# Substitutions in a nanobody against a phage connector protein

The target is the phage gp6-like head-tail connector protein.

Target sequence: MMYTIEQARNILRVDGSDNDEQITALVSAIPDYLTETTGYKAKDGVFSPVALTAGRFILWQWYYGENSDVDKVQRVIDCLLKALPAERAVNES

Starting nanobody, numbered sequentially rather than by an antibody scheme: EVQLVESGGGLVQPGGSLRLSCAASGFTFSDYSMSWVRQAPGKGLEWIGRIFTSGAVIYNPSLESLVTISRDNSKNTLYLQMNSLRAEDTATYYCARVNVYTVRLLESLDYWGQGTTVTVSS

A model of the two together, with the target as the first chain:
């Protein structure tokens, strides 16, 4: 799992476990989103720092939706996703 | 040309179950994430969920206990299983293909089927 439930709650600034089922479902889909958008796959289950940073913004946006600055968040995500293919190429050398 | 054709809609009693199918053609089905969306009469669109190419699914939290999305890539078919149906689940149900990868789940859909109508009435 890309983040533990405790890490995900901290990212989202959520107290308690009432939303854990929703949060777990969102966290579980982030690797698929990264692969479908960029081809990125974690090496031996380890996510790069850029992938982890992108995942935090994706999780935030999916959880909060219209209560976030969607255009700003999308621009940040787009920049991070552009960096993933280059990171993948370096890791294979 | 991309085509998406929903089927399996109809009249069902409250508490009943129904499985909708979406037949895809004109593209490599296994390369695309897919979504189900519904629209009740006189209402806006309501996103139901997305199934990724891996088979992972994210759901609209308000519907998660009522629905299951699955896919069969060998048959180019997307499914929506609905259980414990209520009158408020009466709607036209659409399948749609994900092509624009934005974090806005509904706005990422580029091709839509014509829809299949589900009516929940005693």

All structures and binding effects here are computed predictions, not measurements.

## Trial 1

Problem: What does histidine in place of Ala56 do in the binder's CDR2 loop?

Solution: Computed binding goes up. Alanine only grazes target Asp32, whereas histidine hydrogen-bonds to it, rests against target Ser28 and bonds to that residue's backbone. The longer polar side chain seems to bridge a gap, and it is carried forward.

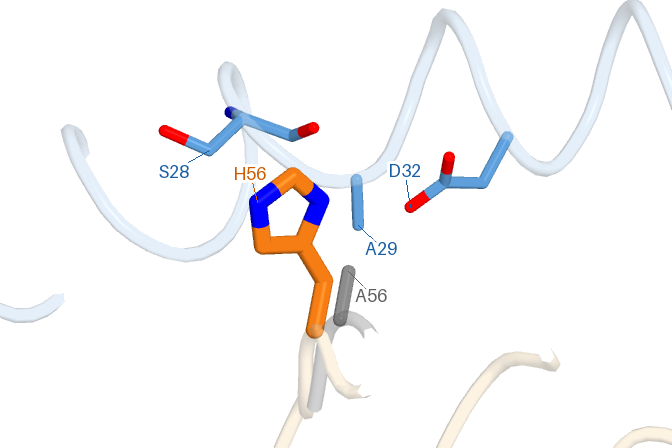
Histidine (orange) in place of Ala56 (gray), with target Ser28, Ala29 and Asp32 (blue). In every panel, a dashed line is a polar contact in that particular model; a bond that most other predictions lack is treated as absent in the text.

## Trial 2

Problem: In CDR3, how do alanine in place of Thr102 and tryptophan in place of Leu105 fare?

Solution: The pair is predicted to be tolerated, with little change. Tryptophan lies against target Trp62, which leucine only brushes, but position 102 loses its hydrogen bond to target Gln74, and binder Arg104 its salt bridge to target Asp71. Gains and losses may cancel. Neither substitution is kept.

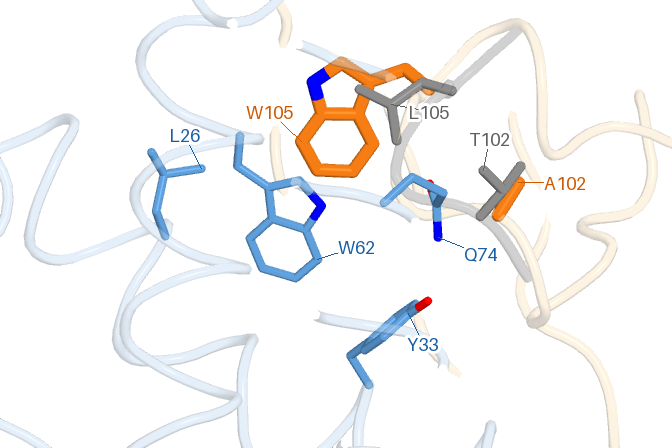
Binder Ala102 and Trp105, with target Tyr33, Trp62 and Gln74.

## Trial 3

Problem: What follows from glutamate in place of Arg50 and tyrosine in place of Val57, both in CDR2?

Solution: The calculation strongly disfavors them, and both are dropped. The original residues only skim target Tyr33 and Ala25, respectively, and the variant cannot be placed reliably, so contacts leave the loss unexplained.

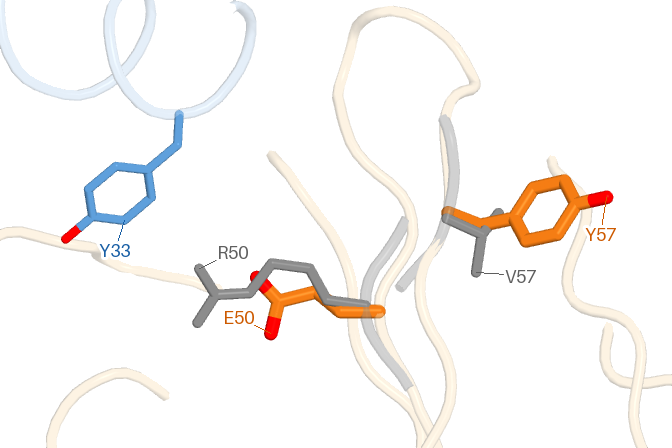
Binder Glu50 and Tyr57 overlaid on the earlier pose, with target Tyr33.

## Trial 4

Problem: What about histidine in place of Ser33 in CDR1, with asparagine in place of Thr53 in CDR2?

Solution: Computed binding goes down sharply. Both original hydroxyls hydrogen-bond to target Glu36. No dependable pose emerges, but larger side chains may fit poorly around that carboxylate. Serine and threonine stay.

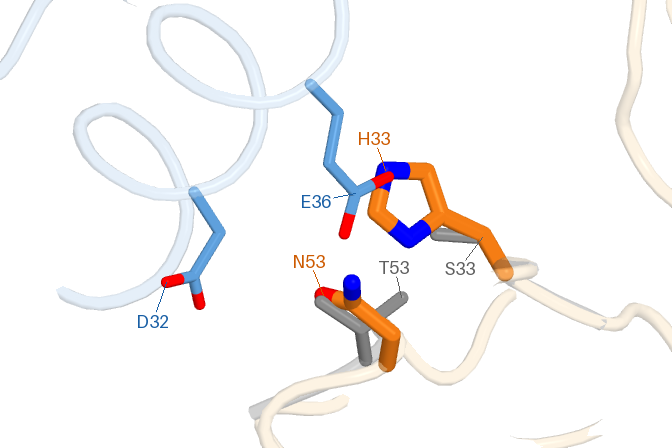
Binder His33 and Asn53 overlaid on the earlier pose, with target Asp32 and Glu36.

## Trial 5

Problem: How does the binder's CDR2 take methionine in place of His56 and phenylalanine in place of Ile58?

Solution: The pair is predicted to be very damaging and is discarded. The pose is uncertain, though methionine cannot reproduce histidine's hydrogen bonds, and phenylalanine may crowd the spot where isoleucine meets target Leu26 and Trp62.

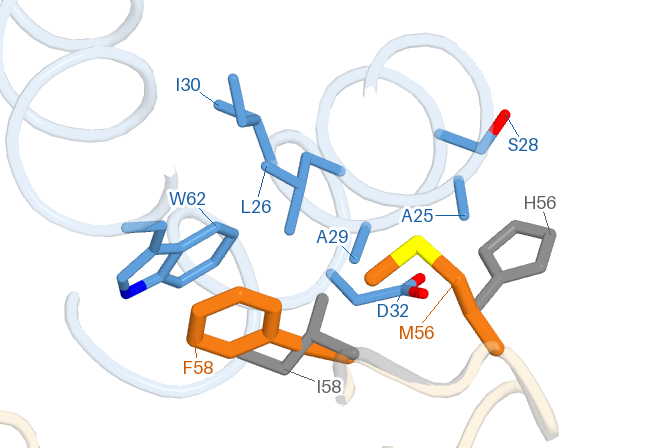
Binder Met56 and Phe58 overlaid on the earlier pose, with target Leu26, Ser28, Asp32 and Trp62.

## Trial 6

Problem: What happens with arginine in place of Ser54 in CDR2 and tyrosine in place of Thr102 in CDR3?

Solution: The variant underperforms the best design so far in silico and is set aside. Serine hydrogen-bonds to target Asp32, and threonine to target Gln74. Bulky replacements may disrupt these bonds, but no trustworthy pose shows it.

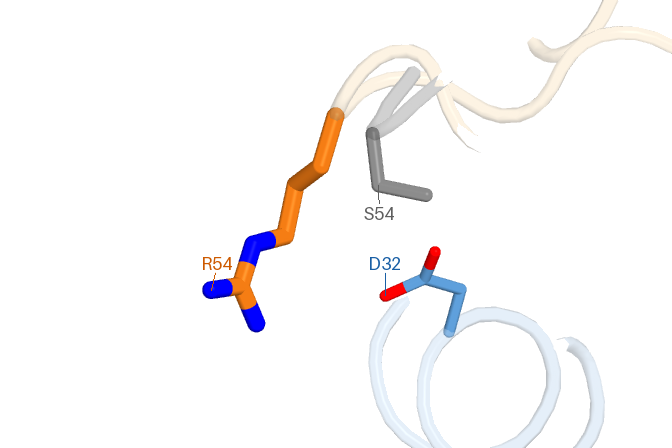
Arginine in place of Ser54, with target Asp32.

## Trial 7

Problem: How does the binder respond to alanine in place of both Phe52 and Arg104?

Solution: This is computed to be highly unfavorable, so neither substitution stays. Phe52, in CDR2, nestles among target Ala29, Asp32, Tyr33 and Trp62, while Arg104 meets target Val70 and Asp71. Losing the ring could leave a cavity, although the pose is unresolved and neither change is isolated.

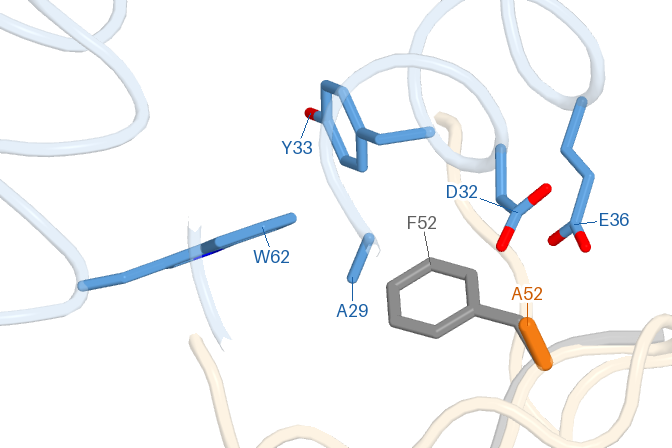
Alanine in place of Phe52, overlaid on the earlier pose, with target Ala29, Asp32, Tyr33 and Trp62.

## Trial 8

Problem: What do leucine in place of Thr102 and serine in place of Arg104 do in CDR3?

Solution: The calculation strongly favors them, and both are carried forward. The hydrogen bond to target Gln74 and salt bridge to target Asp71 give way to glancing contacts, which hardly explains the gain. The loops may settle differently: binder Val100 gains a backbone hydrogen bond to target Tyr33, and binder Phe52 reaches target Glu36, though binder His56 loses its bond to target Asp32.

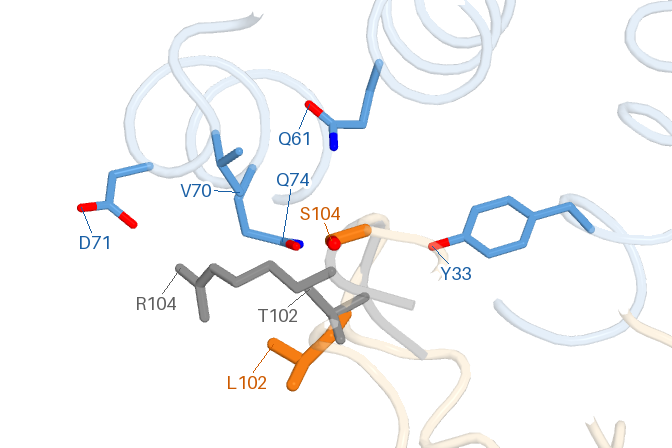
Binder Leu102 and Ser104, with target Tyr33, Val70, Asp71 and Gln74.

## Trial 9

Problem: What if the binder has tyrosine in place of Phe52 and leucine in place of Ile58?

Solution: Computed binding goes down steeply, and the pair is dropped. Both original residues lean on target Trp62. Tyrosine's hydroxyl may be hard to accommodate there, but with two changes and no reliable pose, the cause remains open.

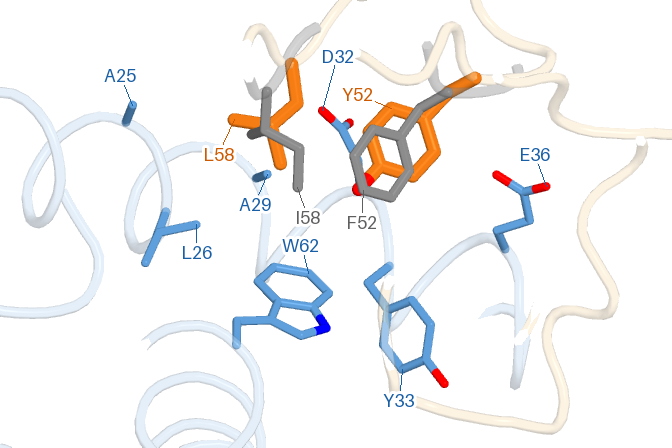
Binder Tyr52 and Leu58, with target Leu26, Ala29, Tyr33 and Trp62.

## Trial 10

Problem: How does tryptophan in place of Phe52 fare alone?

Solution: It is strongly disfavored by the calculation, so phenylalanine remains. Tryptophan touches the same target residues, but binder Ile58 loses its packing against target Trp62. The larger ring may displace its neighbor.

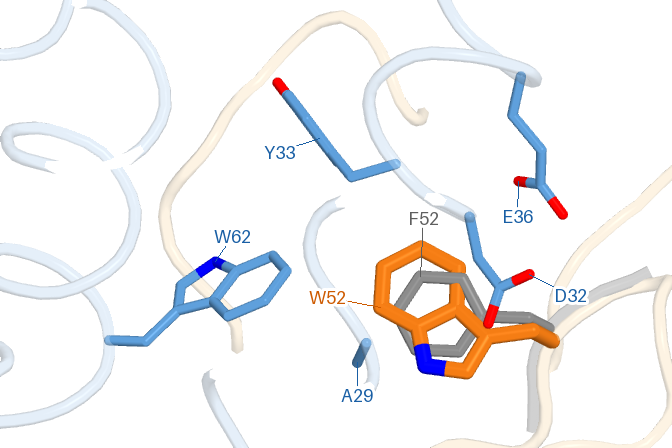
Tryptophan in place of Phe52, with target Ala29, Asp32, Tyr33, Glu36 and Trp62.

## Trial 11

Problem: In CDR3, what comes of asparagine in place of Val100 and threonine in place of Ser104?

Solution: The variant greatly underperforms in silico and is discarded. Asparagine retains the backbone bond to target Tyr33 but loses valine's packing against target Tyr33, Glu36 and Thr37. Threonine stays as peripheral as serine, so the lost packing is the likelier cause.

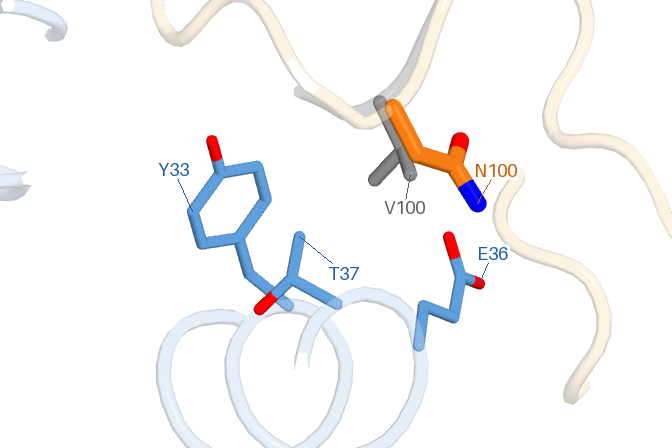
Asparagine in place of Val100, with target Tyr33, Glu36 and Thr37.

## Trial 12

Problem: What if the binder carries leucine in place of Ile58 and lysine in place of Val100?

Solution: The pair is predicted to be advantageous and joins the best design so far. Leucine adds target Ala25 and Ala29 to the Leu26 and Trp62 contacts. Lysine still lies along target Glu36 and Thr37, keeps the backbone bond to Tyr33 and adds a hydrogen bond to Glu36's backbone. Together these apparently outweigh some lost packing at binder Phe52.

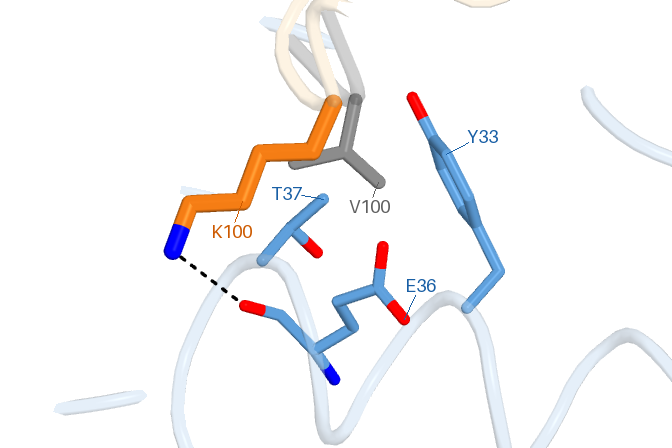
Lysine in place of Val100, with target Tyr33, Glu36 and Thr37.

## Trial 13

Problem: How does CDR3 take glycine in place of Tyr101 and proline in place of Val103?

Solution: They are computed to be very unfavorable and are not kept. Valine sits among target Ile58, Gln61, Gln74 and Ile77, its backbone bonding to Trp62 and Gln74. Proline's backbone bonds to target Tyr33 instead, and position 101 switches from target Gln74 to Glu36. Glycine's flexibility and proline's missing amide hydrogen may rearrange the loop.

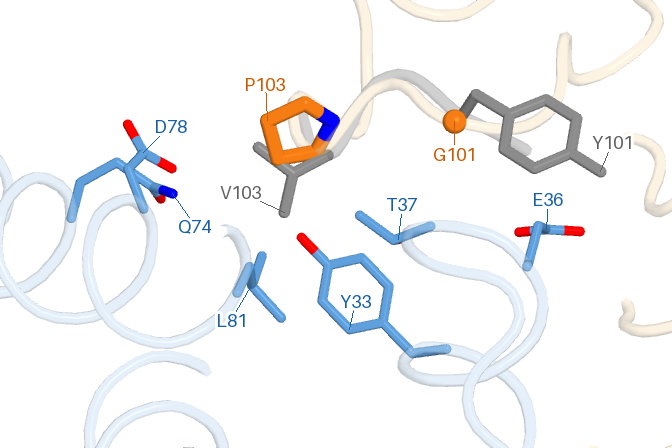
Binder Gly101 and Pro103, with the old binder overlaid on the new pose, beside target Tyr33, Glu36 and Gln74.

## Trial 14

Problem: What does tyrosine in place of Arg50 do in CDR2?

Solution: Computed binding goes far down, so arginine stays. Either residue only grazes target Tyr33, and binder Val103 even gains packing. The contacts do not account for this result.

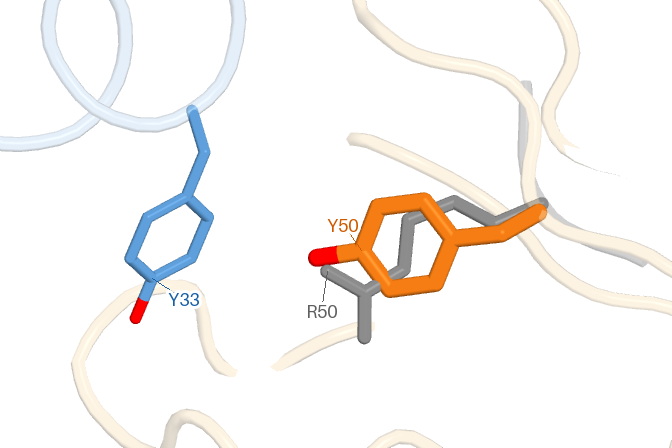
Tyrosine in place of Arg50, with target Tyr33.

## Trial 15

Problem: What about serine in place of Leu102 in CDR3?

Solution: The substitution is disfavored by the calculation and dropped. Both residues merely brush target Tyr33 and Gln74, but nearby packing shifts, with binder Lys100 no longer resting on target Glu36. Leucine may help indirectly by shaping the loop.

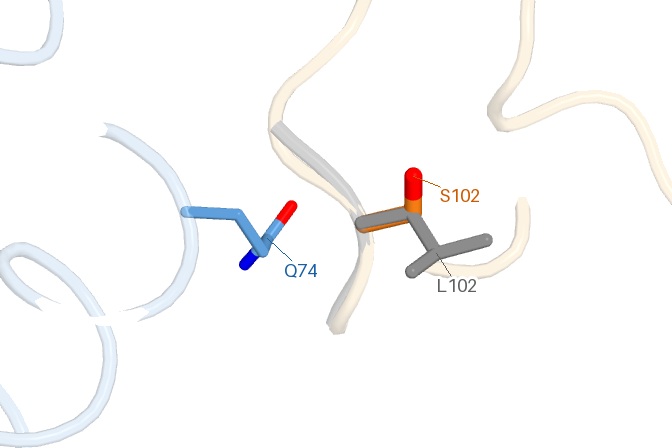
Serine in place of Leu102, with target Gln74.

## Trial 16

Problem: How does the binder fare with glutamine in place of Arg50 and tyrosine in place of Leu102?

Solution: The pair is predicted to be severely damaging, and neither is kept. Glutamine loses arginine's faint contact with target Tyr33, while tyrosine touches as little as leucine. Such small differences offer no clear explanation.

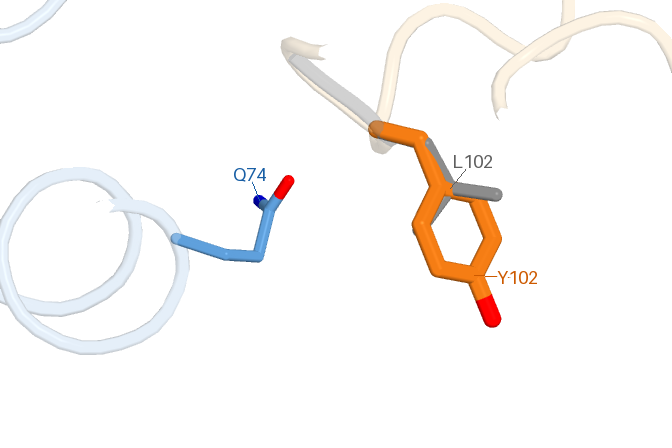
Tyrosine in place of Leu102, with target Gln74.

## Trial 17

Problem: What follows from isoleucine in place of Ser33 and asparagine in place of Thr53?

Solution: This binder underperforms by a wide margin in silico and is set aside. Both new residues contact target Glu36, but the two side-chain hydrogen bonds to it vanish. Packing seems a poor replacement for hydroxyls around a carboxylate.

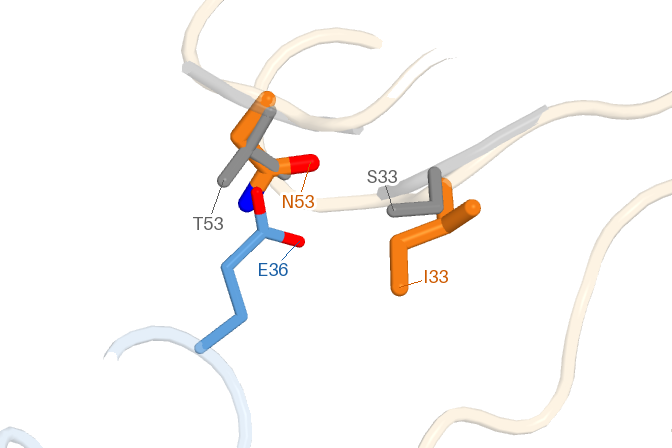
Binder Ile33 and Asn53, with target Glu36.

## What the predictions favor

The best design overall comes from trial 12. With His56, Leu58, Lys100, Leu102 and Ser104, it far outperforms the start in silico, and its interface is confidently predicted.

Final sequence: EVQLVESGGGLVQPGGSLRLSCAASGFTFSDYSMSWVRQAPGKGLEWIGRIFTSGHVLYNPSLESLVTISRDNSKNTLYLQMNSLRAEDTATYYCARVNKYLVSLLESLDYWGQGTTVTVSS

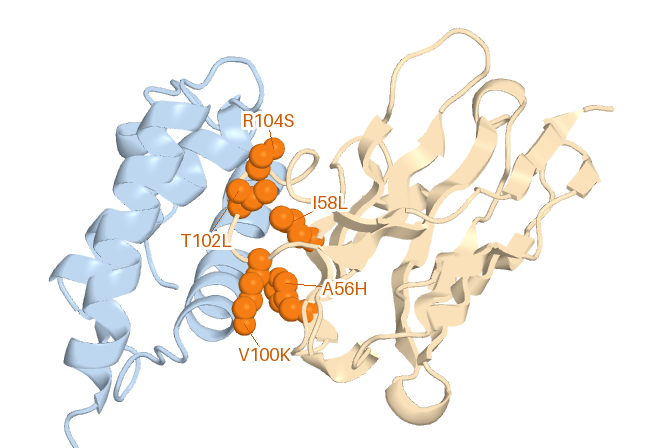
The final complex, with the target pale blue, the binder pale orange and side chains that differ from the start as orange spheres.

Against the target's acidic helix face, the predictions favor hydrogen-bond donors: small hydroxyls at binder positions 33 and 53 for Glu36, and serine at 54 and histidine at 56 for Asp32. The adjoining nonpolar patch suits phenylalanine at binder position 52 and an aliphatic residue at 58.

In CDR3, they favor lysine at 100 along target Glu36 and Thr37, and valine at 103 with its backbone bonded to target Trp62 and Gln74. Binder Arg50 and the pairing of Leu102 with Ser104 are preferred despite scant contact.

They argue against resizing binder Phe52, replacing Arg50, removing the hydroxyls around target Glu36, or combining glycine at 101 with proline at 103. Many of these preferences rest on paired substitutions, so individual contributions remain uncertain.